Side-chain substitutions in a minibinder against a radical SAM protein

The starting design is a 71-residue minibinder that sets its second strand and first helix against a radical SAM core domain-containing protein from Pseudomonadota.

Target sequence: MSHAEPVNFLGHRQLLGNDLVINEDSCNLGCAYCLTGQSNMKSSHEGKLIFQPPVHDVYGAESDLGQRLHAVVERVNQSFRPPLLKLTGGEIFIIKDIMTFIERMSPLHEVLVVQTNGLPLTEDKVRRLVELGNVVVQISLDSSNAEGNSYRVQSPRIHRMIMDRIEMVLQAGLPLEIYGVLNDRSAPYLSEFVEWCARFADNPPQLFPFPVRGPDSEAFKVRPEQYQHIDQLLELCDQYPEILPPKAYLQRLSAFYRDGYRSWRCHLPRLVLSTFSDGVATPCPNIWFHNMGNLVSGDWQKALAPVNRSPFYQLLLAERPRLDACKGCFTPWDTLSLYFEDVISLDELCRAPSYAPQVIRELLERAKEDYRRGV

Starting binder sequence: MKPKSLDLKVTSLGNIIGISLDKDDFEAALRVVEEMREQDDSLRVTATDDQGVVRDMDFEQFRAYMEELIA

Predicted structure:
Amino acid sequence: MSHAEPVNFLGHRQLLGNDLVINEDSCNLGCAYCLTGQSNMKSSHEGKLIFQPPVHDVYGAESDLGQRLHAVVERVNQSFRPPLLKLTGGEIFIIKDIMTFIERMSPLHEVLVVQTNGLPLTEDKVRRLVELGNVVVQISLDSSNAEGNSYRVQSPRIHRMIMDRIEMVLQAGLPLEIYGVLNDRSAPYLSEFVEWCARFADNPPQLFPFPVRGPDSEAFKVRPEQYQHIDQLLELCDQYPEILPPKAYLQRLSAFYRDGYRSWRCHLPRLVLSTFSDGVATPCPNIWFHNMGNLVSGDWQKALAPVNRSPFYQLLLAERPRLDACKGCFTPWDTLSLYFEDVISLDELCRAPSYAPQVIRELLERAKEDYRRGV
Amino acid sequence: MKPKSLDLKVTSLGNIIGISLDKDDFEAALRVVEEMREQDDSLRVTATDDQGVVRDMDFEQFRAYMEELIA
């Protein structure tokens, strides 16, 4: 299948990515600020507890989980052919034989992004990921310093184990993106964190700092007297352009803390669909409460009909945020919106390993041209 | 004098969803809440207009209010 044929995004026939969330309530860690447990993340009136004891689950092509995952990926690919598949969840690597699923998905996409807390990674899993050739690993780490990472992991010993897993990934030559939540414990160690990343000169990770968010996040937020640590990133990015995001991203990050909200247009729902292992589709990785339908049961095409077309998408894609959830949203996904708004260049956006493939670069350029023609 | 903006709190299926609207958004917002109503018969909307007037409404009251504002 040719991945080079562009489609008109205004015609709603092409996406950049499928963000597939697998077993969102099953994880081997209990991060204090975990967004997946907050009530605004998934449309549910039941108030489900996140991080109950993990359910042992097994992937197989004939298993219930495997059949659901295959259906979701196949049906999104049939409709939108996204070159990027991101696998996330609670923690996907606690699913037995999930590597077999990853190996099945890799040849169907230009890039496969796997998000993990790192702890379940083994030398064998890393070797198999390297052999696939199109995998980017995203690891959640707020700081190289154990105190700075203490909202994710209380034990300094477990912190060192995670650090060892990151070193193993980098030494194996896998592209690594580090998603670092900014909070009142991590902010004082930001410069140390950047310098730690720089120690891996042959394969440095890219670090994406972003604010803690969600309705229950107030207790963890960076305090005003700590903003100087975020501002220091503006100088550090000149020294470490291969590690830090573009300066304009960091300028927006600094302003976000002072203004208390984001004011720029979001383009993420235009490009990325969020899907779940239970078949649910939602309009973006950051808005789970708007259930558009189910890709596994019933008339599955109805779950995809709203994409980029419904009145809800009109509110999401408005010139400035309409939803309270969007006003407080700033994530590494926002590099896409900043590109569409001419704040960062395509070259700057595509420094990220997830967007480095030429096919993805060409798709993003075409998508932006299509957006400009439709306004 | 019709309001030029509204702040909505939509209570549905155990969620409270905050939405800030300019008048150009009113039609889209009405359709969004209609779609949510199809999934929840007990949906409620609290609207605060740009003069600070608060209205706590069921769906039919909300529809009538929005249709008057759009007209």
């Amino acid at each position: 299948m040719s991945h080079a044929e562009p489609v008109n995004f205004l015609g709603h026939r092409q996406l950049l990515g499928n963000d597939l969330v697998i077993n969102e309530d099953s994880c081997n860690l209990g991060c204090a600020y975990c967004l997946t447990g907050q009530s605004n993340m998934k449309s549910s009136h039941e108030g489900k507890l996140i991080f109950q004891p993990p359910v042992h689950d097994v992937y197989g092509a004939e298993s219930d989980l495997g059949q659901r995952l295959h259906a979701v990926v196949e049906r999104v690919n049939q409709s939108f052919r996204p070159p990027l598949l991101k696998l996330t969840g609670g923690e996907i690597f606690i699913i037995k034989d999930i590597m077999t699923f990853i190996e099945r998905m890799s040849p169907l996409h230009e890039v496969l992004v796997v998000q993990t807390n790192g702890l379940p990674l083994t030398e064998d899993k890393v070797r198999r990921l390297v052999e696939l050739g199109n995998v980017v690993v995203q690891i959640s780490l707020d700081s190289s310093n154990a105190e700075g990472n203490s909202y994710r992991v209380q034990s300094p010993r477990i912190h060192r184990m995670i650090m060892d897993r990151i070193e193993m990934v980098l030494q194996a030559g896998l592209p690594l993106e580090i998603y670092g939540v900014l909070n009142d414990r991590s902010a004082p160690y930001l410069s140390e964190f950047v310098e730690w990343c720089a120690r891996f000169a042959d394969n440095p990770p890219q670090l994406f700092p972003f604010p803690v968010r969600g309705p229950d996040s107030e207790a963890f937020k960076v305090r005003p007297e700590q903003y100087q640590h975020i501002d220091q990133l503006l100088e550090l990015c000149d020294q470490y352009p291969e590690i830090l995001p573009p300066k304009a991203y960091l300028q927006r990050l600094s302003a976000f803390y002072r203004d208390g909200y984001r004011s720029w247009r979001c383009h993420l729902p235009r490009l990325v669909l969020s899907t779940f292992s239970d078949g649910v589709a939602t309009p973006c990785p950051n808005i789970w409460f708007h259930n558009m339908g189910n890709l596994v049961s019933g008339d599955w095409q109805k779950a995809l009909a709203p994409v980029n077309r419904s009145p809800f998408y009109q509110l999401l894609l408005a010139e400035r945020p309409r939803l309270d959830a969007c006003k407080g949203c700033f994530t590494p996904w926002d590099t896409l919106s900043l590109y569409f708004e001419d704040v960062i260049s395509l070259d700057e956006l595509c420094r990220a390993p997830s967007y480095a493939p030429q096919v993805i670069r060409e798709l993003l350029e075409r998508a932006k041209e299509d957006y400009r023609r439709g306004v | 004098m019709k309001p030029k903006s509204l702040d909505l709190k939509v209570t549905s299926l155990g969620n409270i969803i905050g939405i800030s609207l300019d008048k150009d958004d009113f039609e889209a917002a009405l359709r969004v809440v209609e779609e949510m109503r199809e999934q929840d018969d007990s949906l409620r909307v609290t609207a605060t207009d740009d003069q600070g007037v608060v209205r706590d409404m069921d769906f039919e009251q909300f529809r009538a209010y929005m249709e008057e504002l759009i007209a």

Along the binder's strand, G18 and S20 form backbone hydrogen bonds with target D324 and R322, respectively, and S20 also bonds to target K327. Binder I17 rests on target F289, I19 lies against target L323, and D22 forms a salt bridge with target R320. From the binder's helix, D25 reaches target L315 and R322, while A28, R31 and V32 cover the target helix around P311. All structures and binding effects here are computed estimates, untested by experiment.

Trial 1. Problem: Binder A28 sits against target P311 and Q314, and V32 against target P311 and F312. Do A to R at position 28 and V to M at position 32 make this a better binder? Solution: No, a worse one, by prediction. Both new side chains reach target L315, M32 loses target P311, and the binder shifts, with its E35 meeting target H290. Extra bulk may disturb the fit, though neither substitution can be blamed alone.

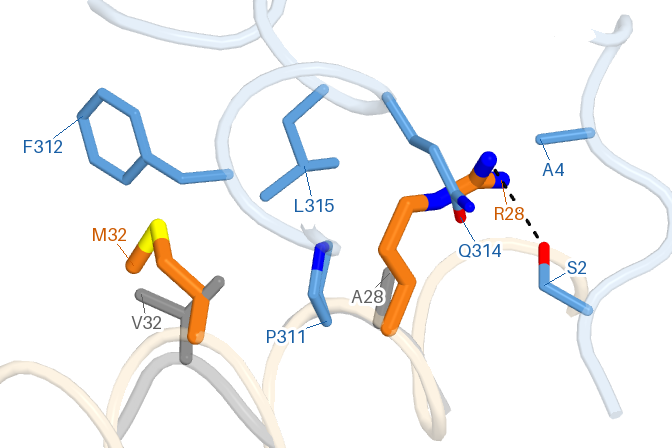
A to R at position 28 and V to M at position 32 near target P311, F312, Q314 and L315, with old side chains gray, new ones orange and target residues blue. Each close-up shows one of several predicted models, with close polar atoms joined by dashes; the description keeps to bonds found in a majority of the models.

Trial 2. Problem: On the strand, binder N15 only grazes target S39, K42, S43 and S44. Say whether N to T at position 15 raises binding. Solution: It doesn't; predicted binding is flat. T15 makes no lasting contact, which suggests that those glancing touches contribute little.

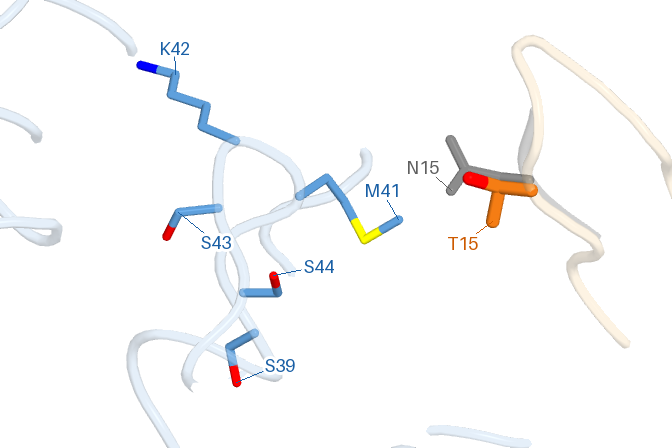
N to T at position 15, with target S39, K42, S43 and S44.

Trial 3. Problem: Binder loop residue L13 brushes target S44, and helix residue R31 leans on target P311. Consider L to P at position 13 with R to Q at position 31. Does the pair raise, lower, or preserve binding? Solution: Preserves it, in the model. P13 has no stable partner, Q31 still meets target P311, and binder V32 gains target L315. Packing at position 31 apparently does not require arginine's charge.

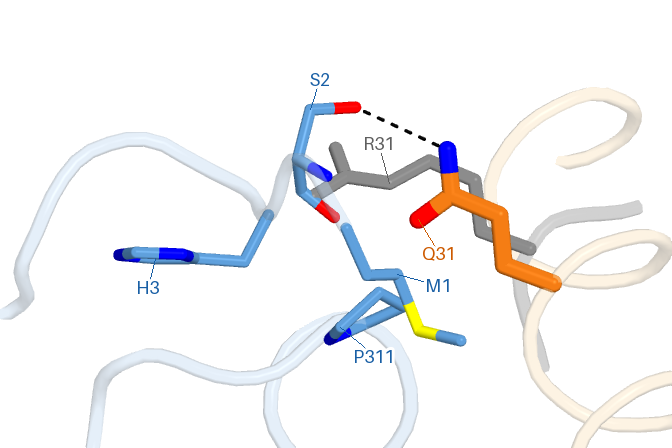
R to Q at position 31, with target P311 and M1 to H3.

Trial 4. Problem: Binder L13 skims target S44, while V32 fits against target P311 and F312. Do L to F at position 13 and V to I at position 32 make a better binder? Solution: No, it is predicted to be worse. F13 grazes target S43, I32 adds target L315, and binder N15 touches target N40 and hydrogen bonds to its backbone. These gains do not explain the loss. Position 32 may have little spare room, but that substitution is not isolated.

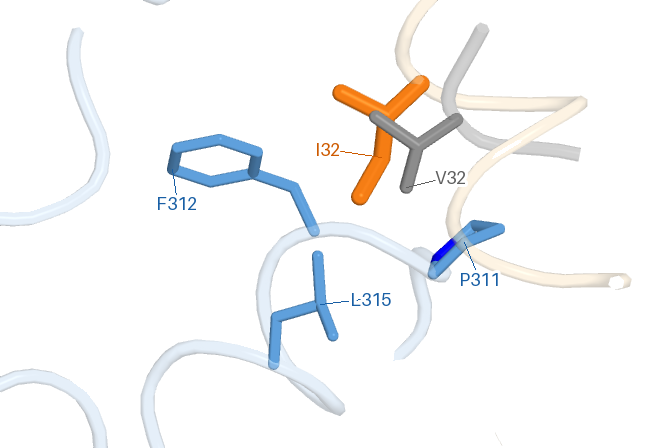
V to I at position 32, with target P311, F312 and L315.

Trial 5. Problem: Binder L21 lightly touches target L315, and A28 sits on target P311 and Q314. Say whether L to P at position 21 with A to G at position 28 raises binding. Solution: It doesn't; it lowers the computed binding. P21 only brushes target R322, and G28 scarcely reaches target P311 and L315. Either could be responsible, since proline tends to disrupt strands, while glycine loosens helices and removes alanine's methyl group.

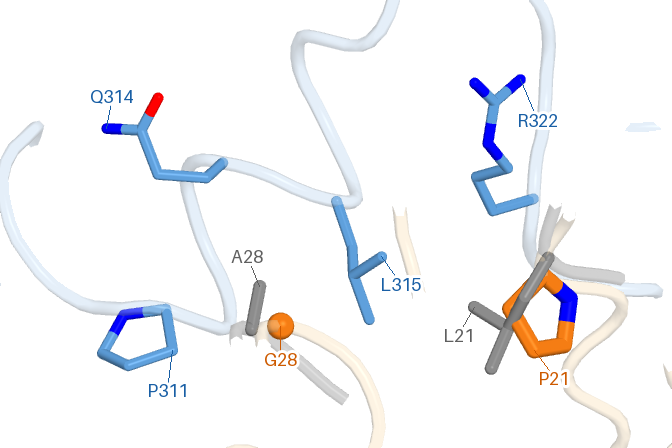
L to P at position 21 and A to G at position 28, with target P311, Q314, L315 and R322.

Trial 6. Problem: Binder D25 lies against target L315 and R322, forming a salt bridge with the latter. Consider D to A at position 25. Does it raise, lower, or preserve binding? Solution: Lowers it, by prediction. A25 hardly reaches either partner, although binder V32 picks up target L315. Alanine gives up both packing and charge, so either loss could account for the result.

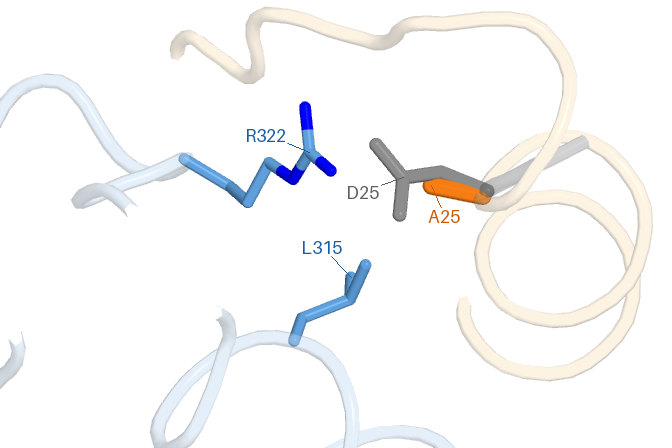
D to A at position 25, with target L315 and R322.

Trial 7. Problem: Neither S12 on the binder's first strand nor E38 on its helix holds a steady contact. Do S to Y at position 12 and E to K at position 38 make a better binder? Solution: Yes, they are predicted to, and this variant replaces the starting design as the parent sequence. Y12 settles against target F289, while K38 remains free. Contact between aromatic rings is a plausible reason, but the charge reversal may also contribute.

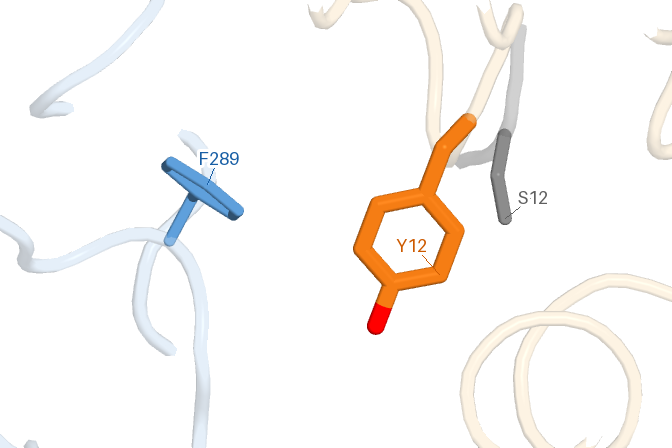
S to Y at position 12, with target F289.

Trial 8. Problem: In the new parent sequence, binder I19 nestles against target R322 and L323. Say whether I to T at position 19 raises binding. Solution: It doesn't; predicted binding falls sharply. T19 keeps target L323 but loses R322. A smaller, more polar side chain probably fills this spot poorly, between the strand's backbone hydrogen bonds to the target.

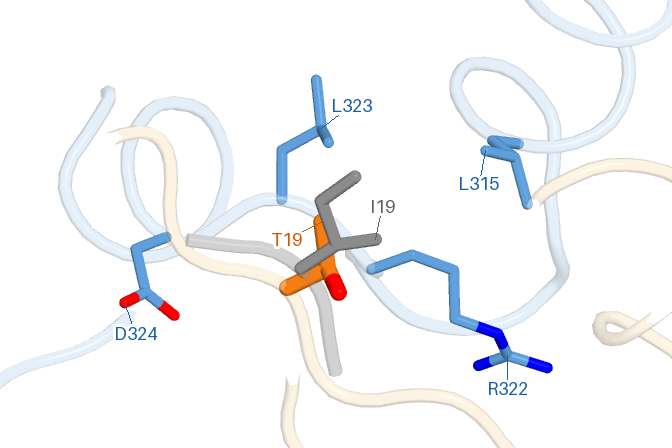
I to T at position 19, with target L315, R322, L323 and D324.

Trial 9. Problem: Binder P3, in a loop, has no regular partner, while A28 now meets target P311, Q314 and L315. Consider P to Q at position 3 with A to T at position 28. Is binding raised, lowered, or preserved? Solution: Preserved, as computed. Q3 stays free, and T28 touches target P311 and hydrogen bonds to Q314. Binder Q39 bonds to the backbone of target N291, but positions 25 and 28 lose their packing on target L315. The gains and losses may cancel.

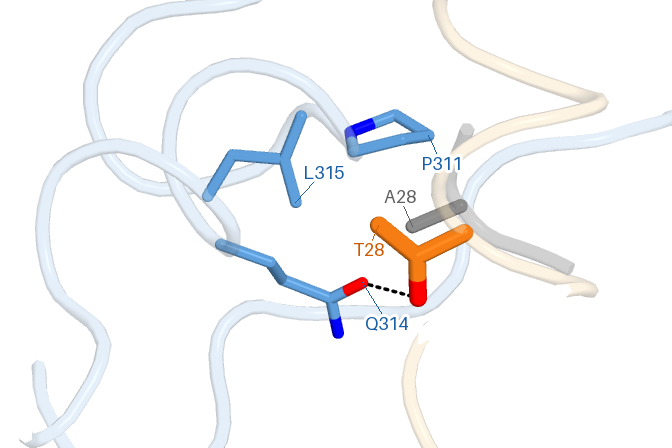
A to T at position 28, with target P311, Q314 and L315.

Trial 10. Problem: Binder V32 contacts target P311, F312 and L315, and M36 rests on target F289. Do V to K at position 32 and M to E at position 36 make a better binder? Solution: No, a far worse one is predicted. The binder can no longer be placed reliably, so its new contacts are unknown. Burying charge against nonpolar surface is a likely cost, at either position or both.

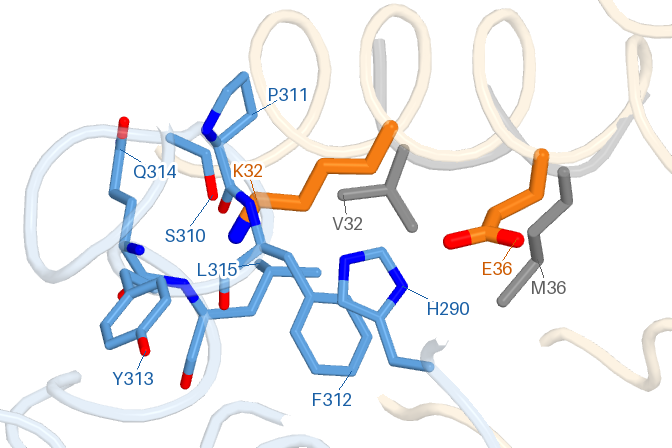
V to K at position 32 and M to E at position 36, overlaid on the parent's pose, with target H290, P311, F312 and L315.

Trial 11. Problem: Binder D25 still has its salt bridge to target R322 and its packing against that residue and L315. Say whether D to L at position 25 raises binding. Solution: It does, in the model, and L25 joins the parent sequence. Leucine lies against both target residues without a salt bridge, while binder I19 loses target R322. Set beside alanine in trial 6, this suggests that filling the space matters more than pairing charges. Arginine's hydrocarbon stem can be a good neighbor for leucine.

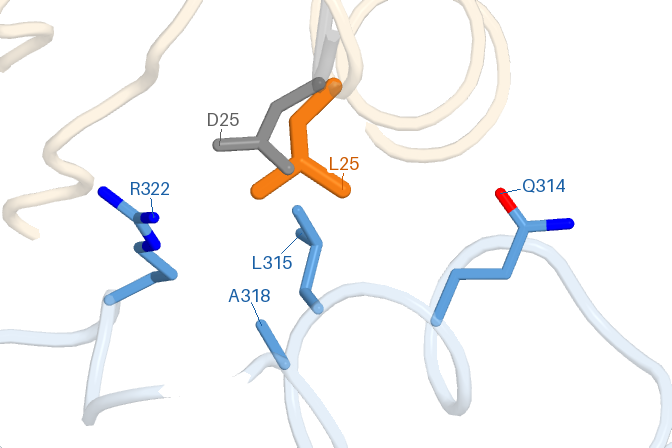
D to L at position 25, with target Q314, L315, A318 and R322.

Trial 12. Problem: Binder M36 now only skims target F289. Consider M to Y at position 36. Does it raise, lower, or preserve binding? Solution: Raises it, by prediction, so Y36 enters the parent sequence. Tyrosine presses against target H290 and hydrogen bonds to it, although binder V32 loses target L315. A ring bearing a hydroxyl probably suits histidine, which is likewise both aromatic and polar.

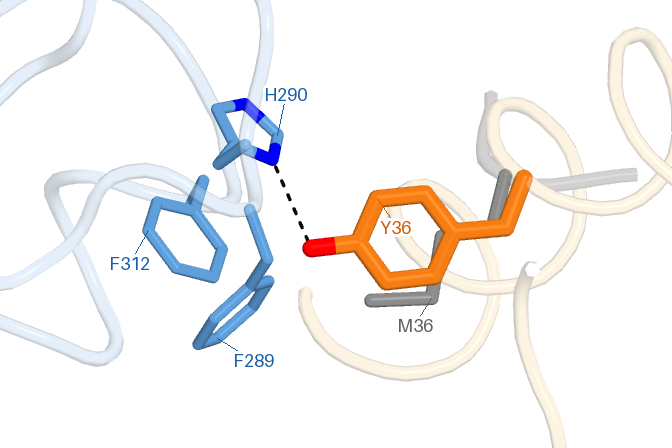
M to Y at position 36, with target F289, H290 and F312.

Trial 13. Problem: E27, on the binder's helix, makes no persistent contact with the target. Does E to Q at position 27 make a better binder? Solution: No, it is expected to be about the same. Q27 also finds no partner, so this charge seems to matter little.

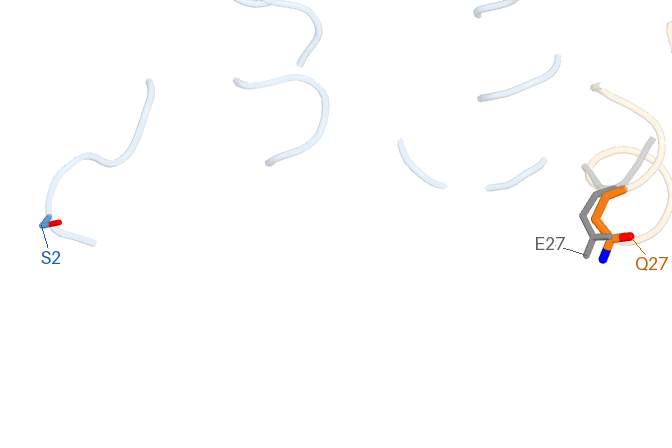
E to Q at position 27, with target S2.

Trial 14. Problem: Binder N15 brushes target K42 and S43, and A28 sits against target P311 and Q314. Say whether N to R at position 15 with A to R at position 28 raises binding. Solution: It doesn't; it lowers modeled binding. R15 reaches target F289, while R28 keeps alanine's partners and adds a hydrogen bond to target Q314. The contacts leave the decline unexplained. R28 also appears in trial 1, which casts suspicion on it, but it is never tested alone.

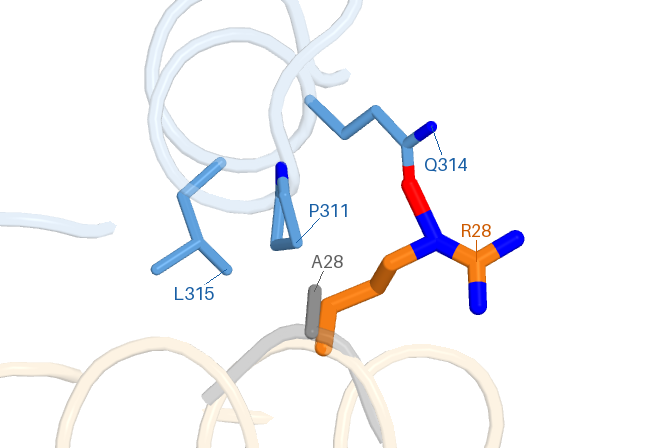
A to R at position 28, with target P311, Q314 and L315.

Trial 15. Problem: Binder D22 now forms salt bridges with target R320 and R322. Consider D to E at position 22. Does it raise, lower, or preserve binding? Solution: Preserves it, as predicted. E22 makes the same bridges, presumably because the flexible arginines accommodate its extra length. The parent sequence keeps D22.

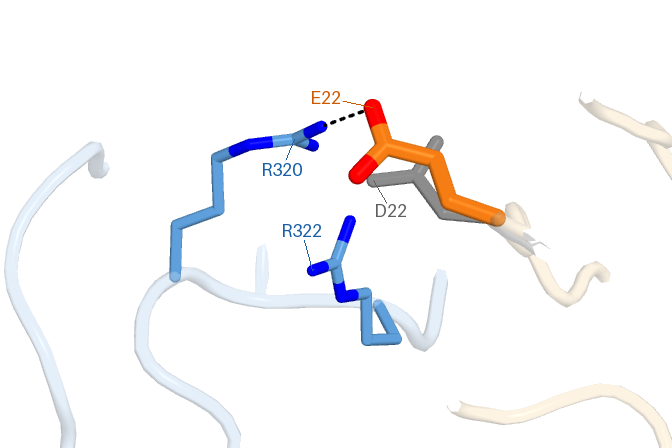
D to E at position 22, with target R320 and R322.

Trial 16. Problem: Binder G18 pairs its backbone with that of target D324, and L21 grazes target L315 and R322. Do G to M at position 18 and L to Q at position 21 make a better binder? Solution: No, a much worse one, by prediction. M18 keeps the backbone bond and adds packing against target D324, while Q21 only brushes target R322. So modest a change in contacts does not explain the drop. Methionine may strain the strand pairing, or leucine may help support the binder's fold.

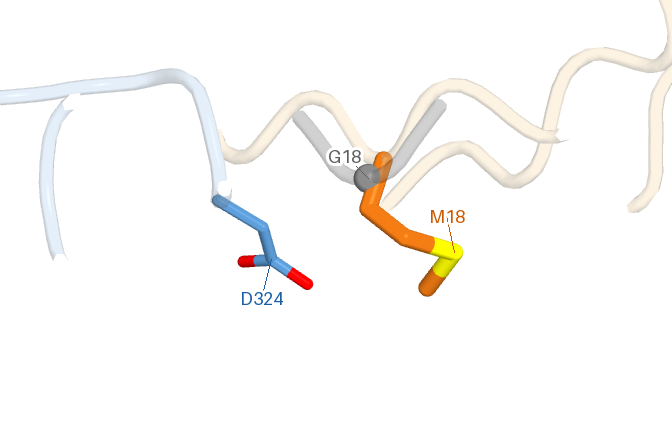
G to M at position 18, with target D324.

The best design is the parent sequence from trial 12, predicted to bind far better than the start, with a confidently modeled interface. It carries S to Y at position 12, D to L at position 25, M to Y at position 36 and E to K at position 38.

Final binder sequence: MKPKSLDLKVTYLGNIIGISLDKDLFEAALRVVEEYRKQDDSLRVTATDDQGVVRDMDFEQFRAYMEELIA

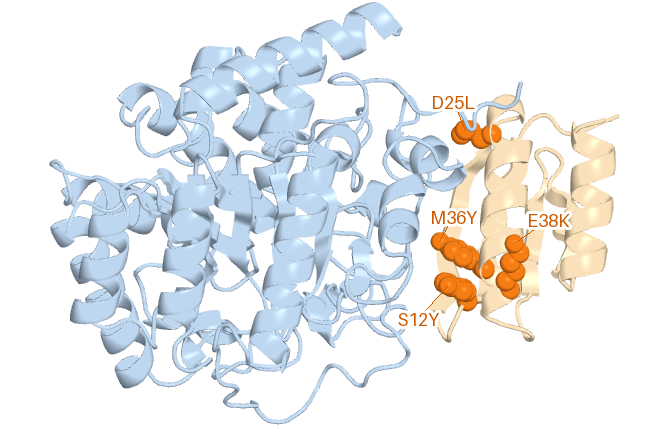
The final complex, with the target pale blue, the binder pale orange and side chains that differ from the start as orange spheres.

What, then, does this target want? On the binder's strand, the predictions favor backbone pairing through G18 and S20, a substantial nonpolar side chain at position 19 against target L323, and either acid at position 22 facing target R320 and R322. Binder I17 covers target F289 but is never varied. On the helix, they favor leucine at position 25 against target L315 and R322, tyrosine at position 36 against target H290, and compact residues at positions 28 and 32 around target P311. Binder Y12 and K38 help as a pair, though neither is among the final design's main contacts.

The predictions disfavor threonine at binder position 19 and alanine at position 25. Paired substitutions also argue, less specifically, against charges at positions 32 and 36, added bulk at 18 or 32, arginine or glycine at 28, and proline or glutamine at 21. Across these trials, a close chemical fit is a better guide to predicted binding than added contacts alone.